Researcher: The target is the HPr-rel-A system PqqD family peptide chaperone from Sedimenticola.

Target sequence: MDLPVKAWKTDNVSDMELTEGAGTRWFANGPEQFCWADWPDEEEAVLFHQGSGDTLMLNPLGEYLLKRLQQEQLTHQQLSAAAADYFHIDNDAGLTESIVTSLRTFRSLGLVVSDTL

Starting minibinder: MEEFDLTPEEARRYFENPENQIEIMRALIRFAKRDLGATVLNFRQRVTDDLYIEVEIEVIKPDGEAKEINLREPATAPDEIFRTLLAKLESLQ

This is the structural model for those sequences.
Amino acid sequence: MDLPVKAWKTDNVSDMELTEGAGTRWFANGPEQFCWADWPDEEEAVLFHQGSGDTLMLNPLGEYLLKRLQQEQLTHQQLSAAAADYFHIDNDAGLTESIVTSLRTFRSLGLVVSDTL
Amino acid sequence: MEEFDLTPEEARRYFENPENQIEIMRALIRFAKRDLGATVLNFRQRVTDDLYIEVEIEVIKPDGEAKEINLREPATAPDEIFRTLLAKLESLQ
Repeated sequence: MDLPVKAWKTDNVSDMELTEGAGTRWFANGPEQFCWADWPDEEEAVLFHQGSGDTLMLNPLGEYLLKRLQQEQLTHQQLSAAAADYFHIDNDAGLTESIVTSLRTFRSLGLVVSDTL
Repeated sequence: MEEFDLTPEEARRYFENPENQIEIMRALIRFAKRDLGATVLNFRQRVTDDLYIEVEIEVIKPDGEAKEINLREPATAPDEIFRTLLAKLESLQ
């Protein structure tokens, strides 16, 4: 599964420099600042995030993850289980890796925050 | 920039309106997919504190070749930004 979005080339924060555990809870950075647009005939969605000033195209997984985190704080395991159920796919290590990578990318873009400790 | 350009204050208001940013991106994604037959892998844009718009687009052309488009322009001319991005996409064939 492809990553929902890439970090900007000029970002100084490396996902590899951040460590988080299984109990880390993730949530949207300013849930009220997420302005969504999607089209009935397209798989992609567009997000405007007022706090960061970013506008981003998102694939279905990225859209799902962010919309869930706008509603509640979840661990990556909870997101993996929810995504697997929603998309009718196996909750395997590949999905987990995709979700953790997506969460780190979203954090580097200012879209999510984490409660690591 | 031309006399129809936005002042800095007008540019901030223009780009703070979600619909204005969403509409630009929507039009360009649709053009890339429908007119050029490309697959859009990544499309991001942001307005910086010093009032530039930065855009990054990654596409796969119908022949399988990956292409990247980057733009950094003053945010005071949204129509010019749109035309420039459209021209860059058209140049991919």

Modeller: The structures and the effects of every change are computed predictions, not measurements.

Researcher: For the first trial, give a verdict on N42R, R44E and E68Q: tighter, looser, or the same binding?

Modeller: Much looser, by prediction. On the binder's first strand, Arg44 lies against target Trp8 and Leu56; glutamate instead sits near target Asp54, where like charges probably repel. The binder's new Arg42 reaches target Leu56 and Leu109, but Gln68, on its third strand, loses the salt bridge to target Lys9. The pose shifts, rearranging the backbone hydrogen bonds between the proteins. The start remains the working design.

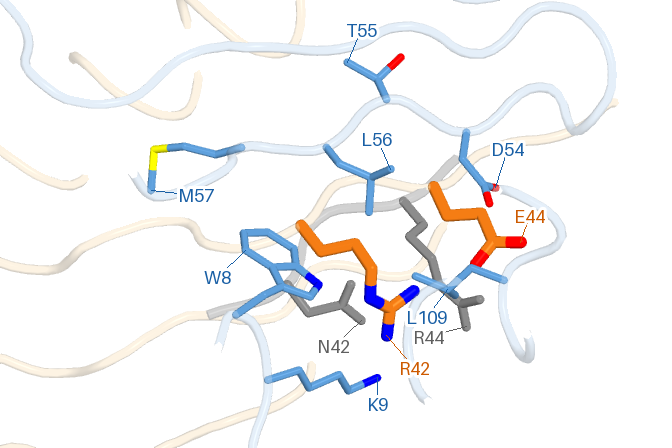
R44E and N42R near target Trp8, Asp54 and Leu56, with the old binder overlaid on the new pose, old side chains gray, new ones orange and target residues blue. In every panel, a dashed line is a polar contact in that particular model; the description keeps to bonds found in a majority of the models.

Researcher: How do E16I, V47G and E68D alter recognition of the target?

Modeller: Predicted recognition worsens sharply. Binder positions 16, in the first helix, and 47, on the first strand, hardly meet the target. The shorter Asp68 loses the bridge to target Lys9, and glycine may loosen the strand, but their effects can't be separated.

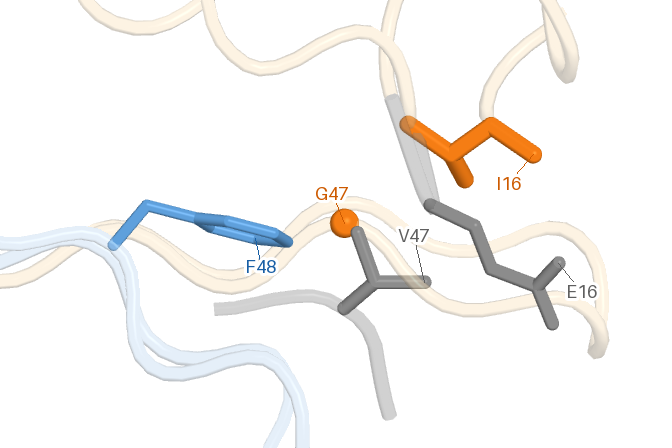
V47G and E16I, shown with target Phe48.

Researcher: Suppose R26Y, E56D and E58K were present. Would this be a poorer binder?

Modeller: Yes, a far poorer one in the model. In the binder's second helix, Tyr26 keeps arginine's contact with target Trp39. On its second strand, Asp56 loses target Trp8, and Lys58 touches that ring but gives up the salt bridge to target Lys6. The charge reversal may contribute to the shifted pose, which lacks a backbone hydrogen bond to target Met57.

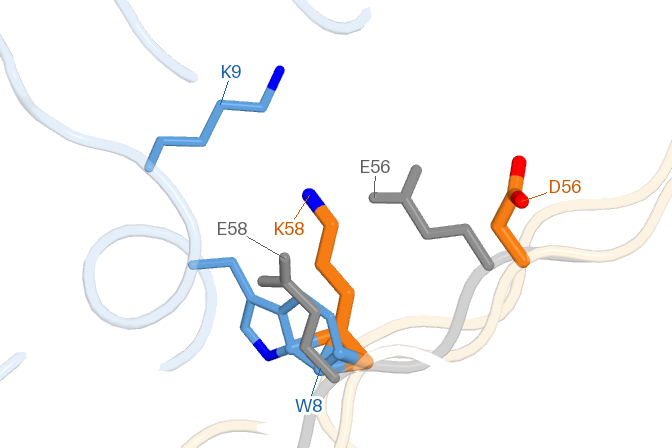
E58K and E56D near target Trp8 and Lys9, with the old binder overlaid on the new pose.

Researcher: Should P18M, Q45Y and R46M be considered a gain-of-binding variant?

Modeller: No, a large loss is predicted. The binder's Pro18, in the second helix, normally rests on target Cys35 and Phe48. Its first-strand Gln45 pairs with target Thr55, and its Arg46 lies against target Trp8 and Asp54. The variant has no reliable placement, so contacts can't identify the cause.

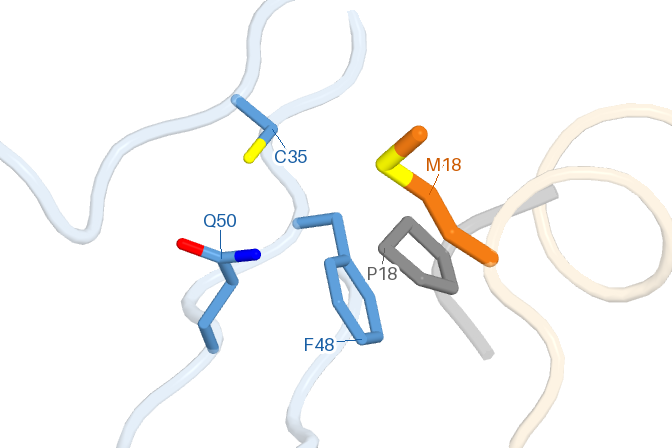
P18M near target Cys35, Phe48 and Gln50.

Researcher: Tell me what Q21A, I22F and E54L do to affinity.

Modeller: They raise predicted affinity. In the binder's second helix, Ile22 touches target Ala37, Val46 and Phe48; phenylalanine adds Cys35, Trp36 and Thr55, plausibly covering this largely nonpolar patch better. Binder Ala21 gives up glutamine's hydrogen bond to target Thr55, while Leu54, on the second strand, settles against target Trp8. No change earns the credit alone, and all three enter the working design.

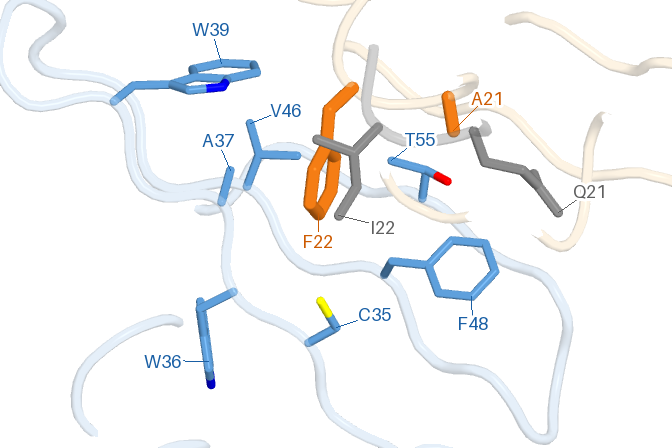
I22F and Q21A near target Cys35, Trp36, Phe48 and Thr55.

Researcher: What is the verdict on F15L, R26Y and R44I?

Modeller: Looser binding is expected. Binder position 15, in the first helix, only grazes target Phe48 either way. The binder's Tyr26 stays on target Trp39, and its Ile44 on target Trp8 and Leu56. Neither can replace the arginines' salt bridges, to target Asp41 and Asp54 respectively, which may be the cost.

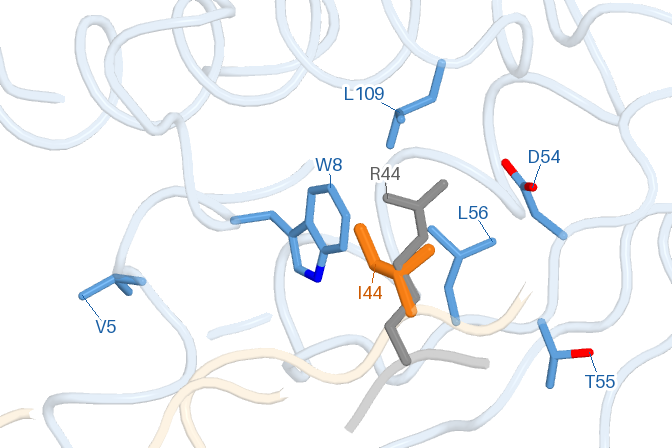
R44I near target Trp8, Asp54 and Leu56.

Researcher: What happens to recognition with A21Y, R26K and N70Q?

Modeller: It becomes much worse in the prediction. The binder's Lys26 retains the charge and touches target Trp39, yet misses target Asp41. Its bulky Tyr21 still meets target Thr55, while its Pro18 loses target Cys35, perhaps because the helix sits differently. Binder position 70, on the third strand, has no lasting contact either way.

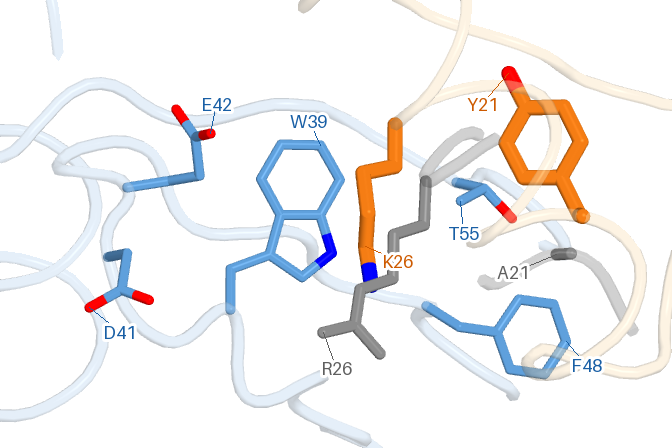
R26K and A21Y near target Trp39, Asp41 and Thr55.

Researcher: Would P18A, N42L and R44L make a poorer binder?

Modeller: Yes, predicted binding falls steeply. The binder's small Ala18 keeps target Phe48 but loses Cys35. Its Leu42 gains target Lys6, Ala7 and Trp8, while its Leu44 loses target Leu56 and lies uncharged beside Asp54. The added nonpolar contact apparently can't compensate.

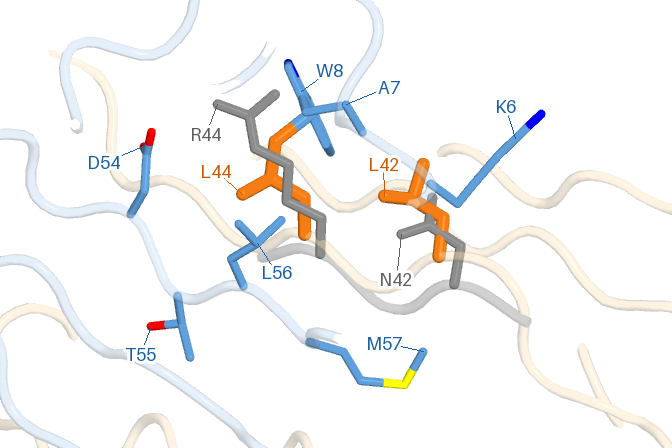
R44L and N42L near target Lys6, Trp8 and Asp54.

Researcher: Do F22I, N42M and E56T amount to a gain of binding?

Modeller: No, predicted binding is about neutral, so the working design stays. The binder's Ile22 returns to its smaller footprint, Thr56 leaves target Trp8, and Met42 only brushes target Met57. Binder Met25 regains target Leu56 and Met57, possibly offsetting the losses. Phenylalanine at binder position 22 therefore seems dispensable in this combination.

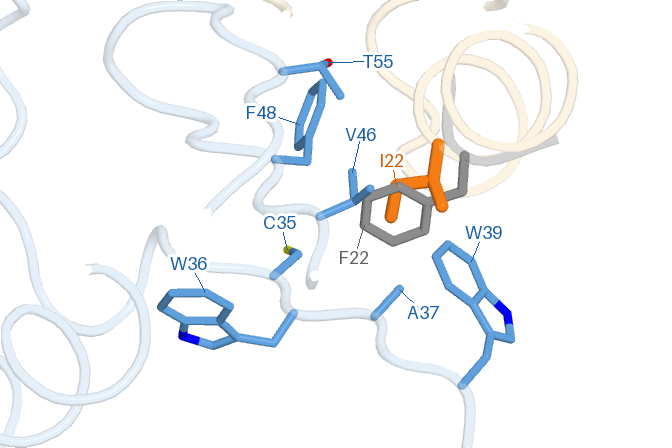
F22I near target Ala37, Val46 and Phe48.

Researcher: What do P18M, A21N and R44K do to affinity?

Modeller: They leave predicted affinity about unchanged and aren't adopted. The binder's Met18 and Asn21 keep their predecessors' partners. Its Lys44 loses the bridge to target Asp54, but lies along target Val5, Trp8, Leu56 and Leu109 and hydrogen-bonds to the backbone of Lys6 and Ala7. A long, positive side chain seems able to suit this site in different ways.

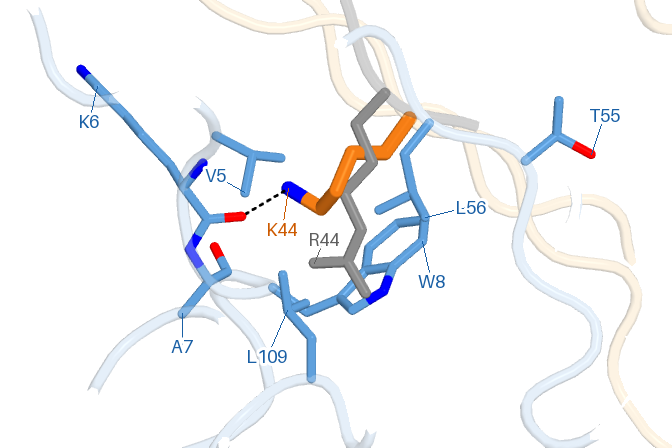
R44K near target Lys6, Ala7, Trp8 and Leu56.

Researcher: Are R26N, R34K and F43Y tighter, looser, or the same?

Modeller: Far looser, as modelled. These replace the binder's Arg26, which holds target Trp39 and Asp41, its second-helix Arg34, at the fringe near target Glu42, and its first-strand Phe43, which lies against target Met57. Tyrosine adds a polar hydroxyl there, but without a trustworthy pose the cause stays open.

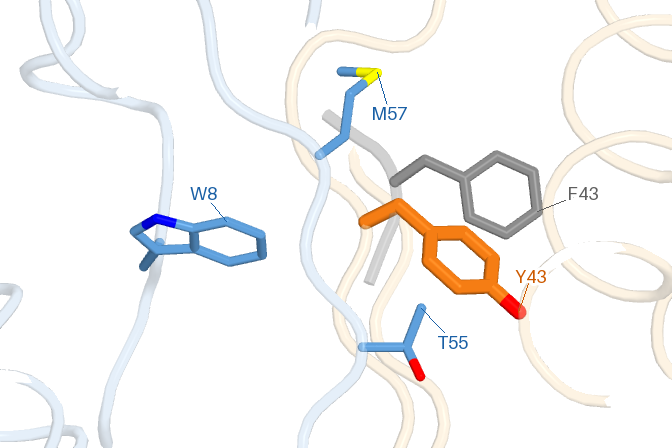
F43Y near target Trp8, Thr55 and Met57.

Researcher: How is recognition affected by P18I, R26F and F43V?

Modeller: It is predicted to worsen. The binder's Ile18 keeps target Cys35 and Phe48, and its Phe26 trades the bridge to target Asp41 for nonpolar contact with Ala37 and Val46. Binder Val43 keeps the backbone hydrogen bond to target Met57 but no longer packs against it, suggesting the smaller side chain leaves that surface less covered.

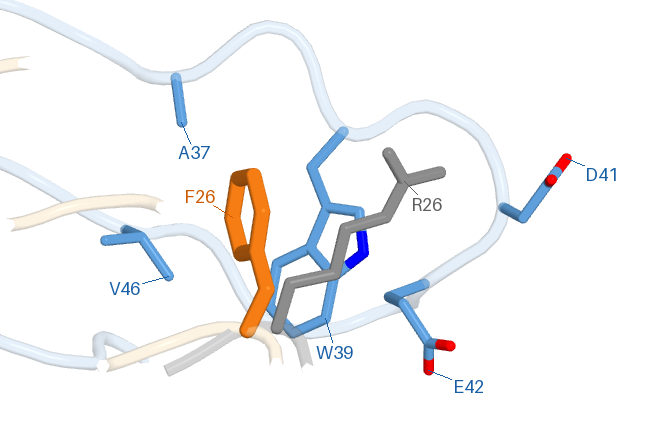
R26F near target Ala37, Trp39, Asp41 and Val46.

Researcher: Suppose the binder carried P18Q, R26K and N70Q. Would it be poorer?

Modeller: Yes, much poorer by prediction. Binder Gln18 puts a polar amide against target Cys35 and Phe48, Lys26 again misses target Asp41, and Gln70 stays clear. The binder's Phe43 and Arg44 also lose packing with target Met57 and Trp8 respectively. R26K and N70Q have now fared badly together twice, though neither is isolated.

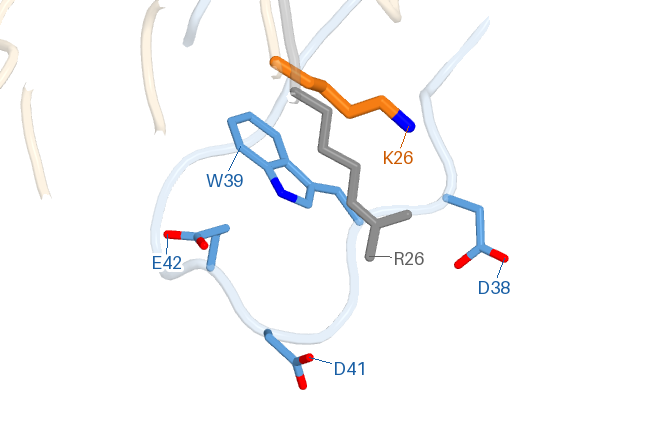
R26K near target Trp39, Asp41 and Glu42.

Researcher: Is A21S with I29W and R44Y a gain-of-binding variant?

Modeller: No, it loses heavily in predicted binding. Binder Ser21 still touches target Thr55, and Trp29, in the second helix, presses on target Trp39, Glu44 and Met57, which isoleucine only skims. Binder Tyr44 loses target Trp8 and swaps the salt bridge to Asp54 for a hydrogen bond. Crowding or the missing charge could be responsible.

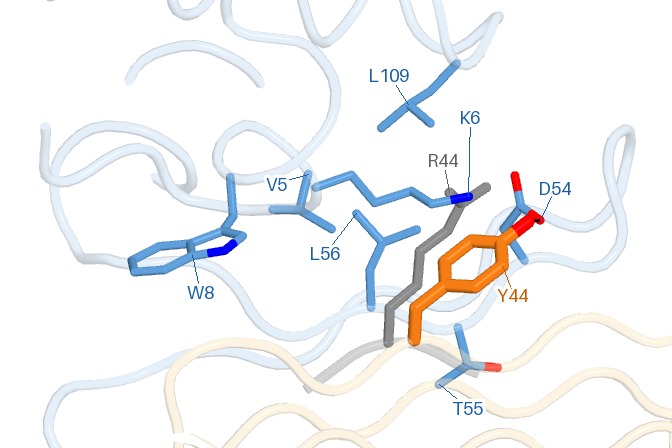
R44Y near target Trp8, Asp54 and Leu56.

Researcher: Tell me how E16W, F22E and R26L affect affinity.

Modeller: They greatly lower predicted affinity. Binder Glu22 hydrogen-bonds to target Trp39 but abandons most of the nonpolar patch, including Val46 and Phe48. A carboxylate probably suits that patch poorly, whereas phenylalanine and isoleucine both fit. The binder's Trp16 picks up target Gly53, and its Leu26 loses the bridge to target Asp41.

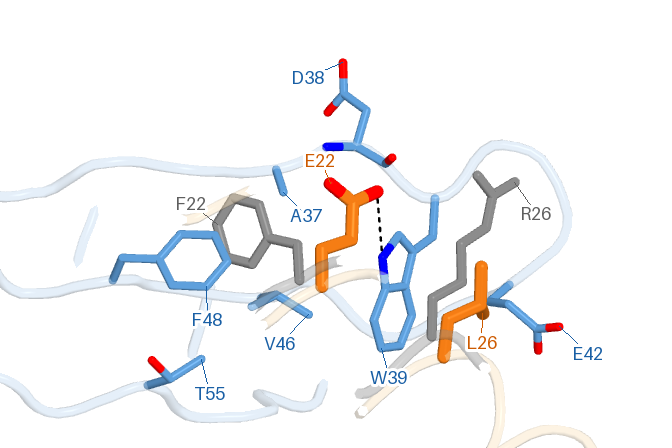
F22E and R26L near target Trp39, Val46 and Phe48.

Researcher: And your verdict on R26F, N42F and N70R?

Modeller: About the same predicted binding, so the working design stands. Binder Phe26 covers target Ala37, Trp39 and Val46, Phe42 gains target Trp8 and Lys9, and Arg70 makes no stable contact. The bridge to target Asp41 thus seems replaceable, perhaps by aromatic packing. R26F also appears in an earlier losing trial, so its companions seem to matter.

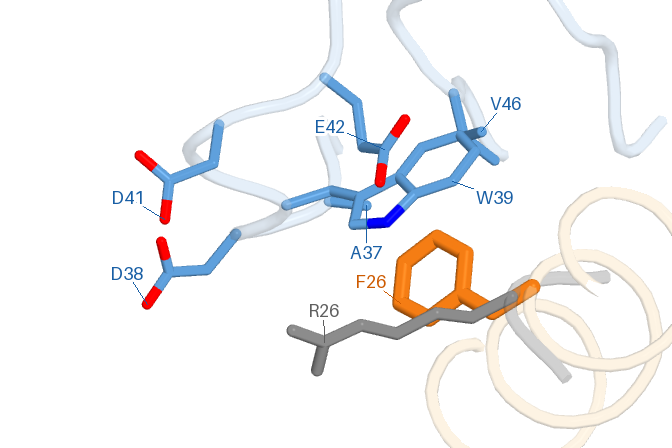
R26F near target Ala37, Trp39 and Val46.

Researcher: How do P18T, R26A and E56Y alter recognition?

Modeller: Predicted recognition deteriorates badly. Threonine brings a hydroxyl to the binder position facing target Cys35 and Phe48, alanine removes the long side chain reaching target Trp39 and Asp41, and tyrosine adds bulk near target Trp8. No dependable pose emerges to distinguish these possible causes.

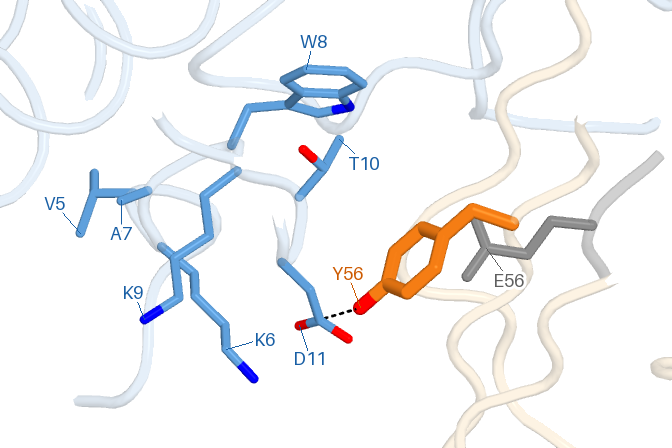
E56Y near target Lys6, Trp8 and Lys9.

Researcher: With M25V, R30P and E90R, would the binder become poorer?

Modeller: No, it is predicted to be better, and these changes join the working design. In the binder's second helix, Val25 keeps only target Val46, releasing Trp39 and Thr55. Binder Pro30 exchanges arginine's salt bridges to target Asp41 and Glu42 for contact with Trp39, which binder Ile29 now also meets, while Arg26 leaves it. Proline often bends a helix, so this one may sit more snugly. The binder's Arg90, in its third helix, has no persistent contact, though it could favor the acidic target from a distance. The individual contributions are unresolved.

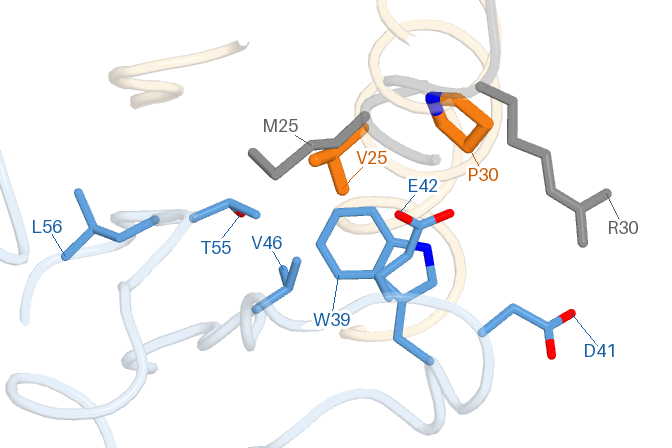
M25V and R30P near target Trp39, Asp41, Glu42 and Val46.

Researcher: Which design is best overall?

Modeller: The one combining Q21A, I22F, M25V, R30P, E54L and E90R, which has a confidently modelled interface and is predicted to bind better than the start.

Final sequence: MEEFDLTPEEARRYFENPENAFEIVRALIPFAKRDLGATVLNFRQRVTDDLYILVEIEVIKPDGEAKEINLREPATAPDEIFRTLLAKLRSLQ

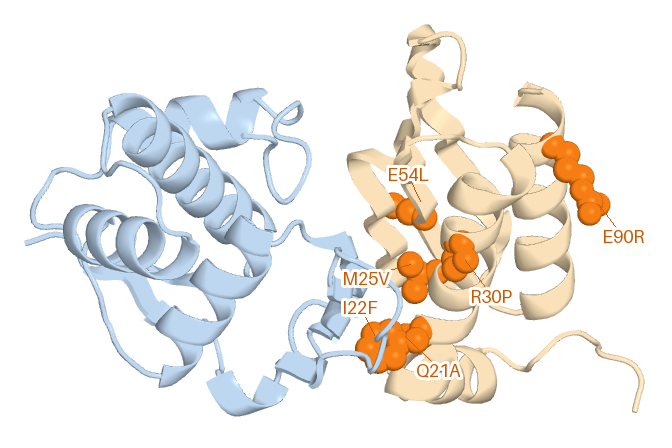
The whole final complex, with the target pale blue, the binder pale orange and side chains that differ from the start as orange spheres.

Researcher: What does this target want from a binder?

Modeller: The predictions favor a nonpolar helix face beside a paired strand, although every trial combines changes, so single-position preferences are inferences.

On the binder's helix, position 22 suits phenylalanine, or isoleucine in some combinations, against target Ala37, Val46 and Phe48. Proline or methionine at 18 covers target Cys35 and Phe48. Compact Ala21 and Val25 flank position 22, while Ile29 and Pro30 meet target Trp39. The binder's Lys33 and Arg34 supply positive charge for target Glu42, with Lys33 also reaching target Glu44. Arginine is the safest choice at binder position 26, with phenylalanine sometimes tolerated.

On the binder's strand, Phe43 and Gln45 make backbone hydrogen bonds to target Met57 and Thr55, and Val40 rests on target Met57. Binder position 44 favors arginine or lysine near target Leu56 and Asp54. Glutamates on the neighboring strands can pair with target lysines, as binder Glu56 does with Lys9.

The predictions argue against acidic or uncharged residues at binder position 44, a charge at 22, bulky aromatics at 21 or 29, and replacing Phe43. They also discourage adding contacts for their own sake, since several variants gain contacts and still fare worse.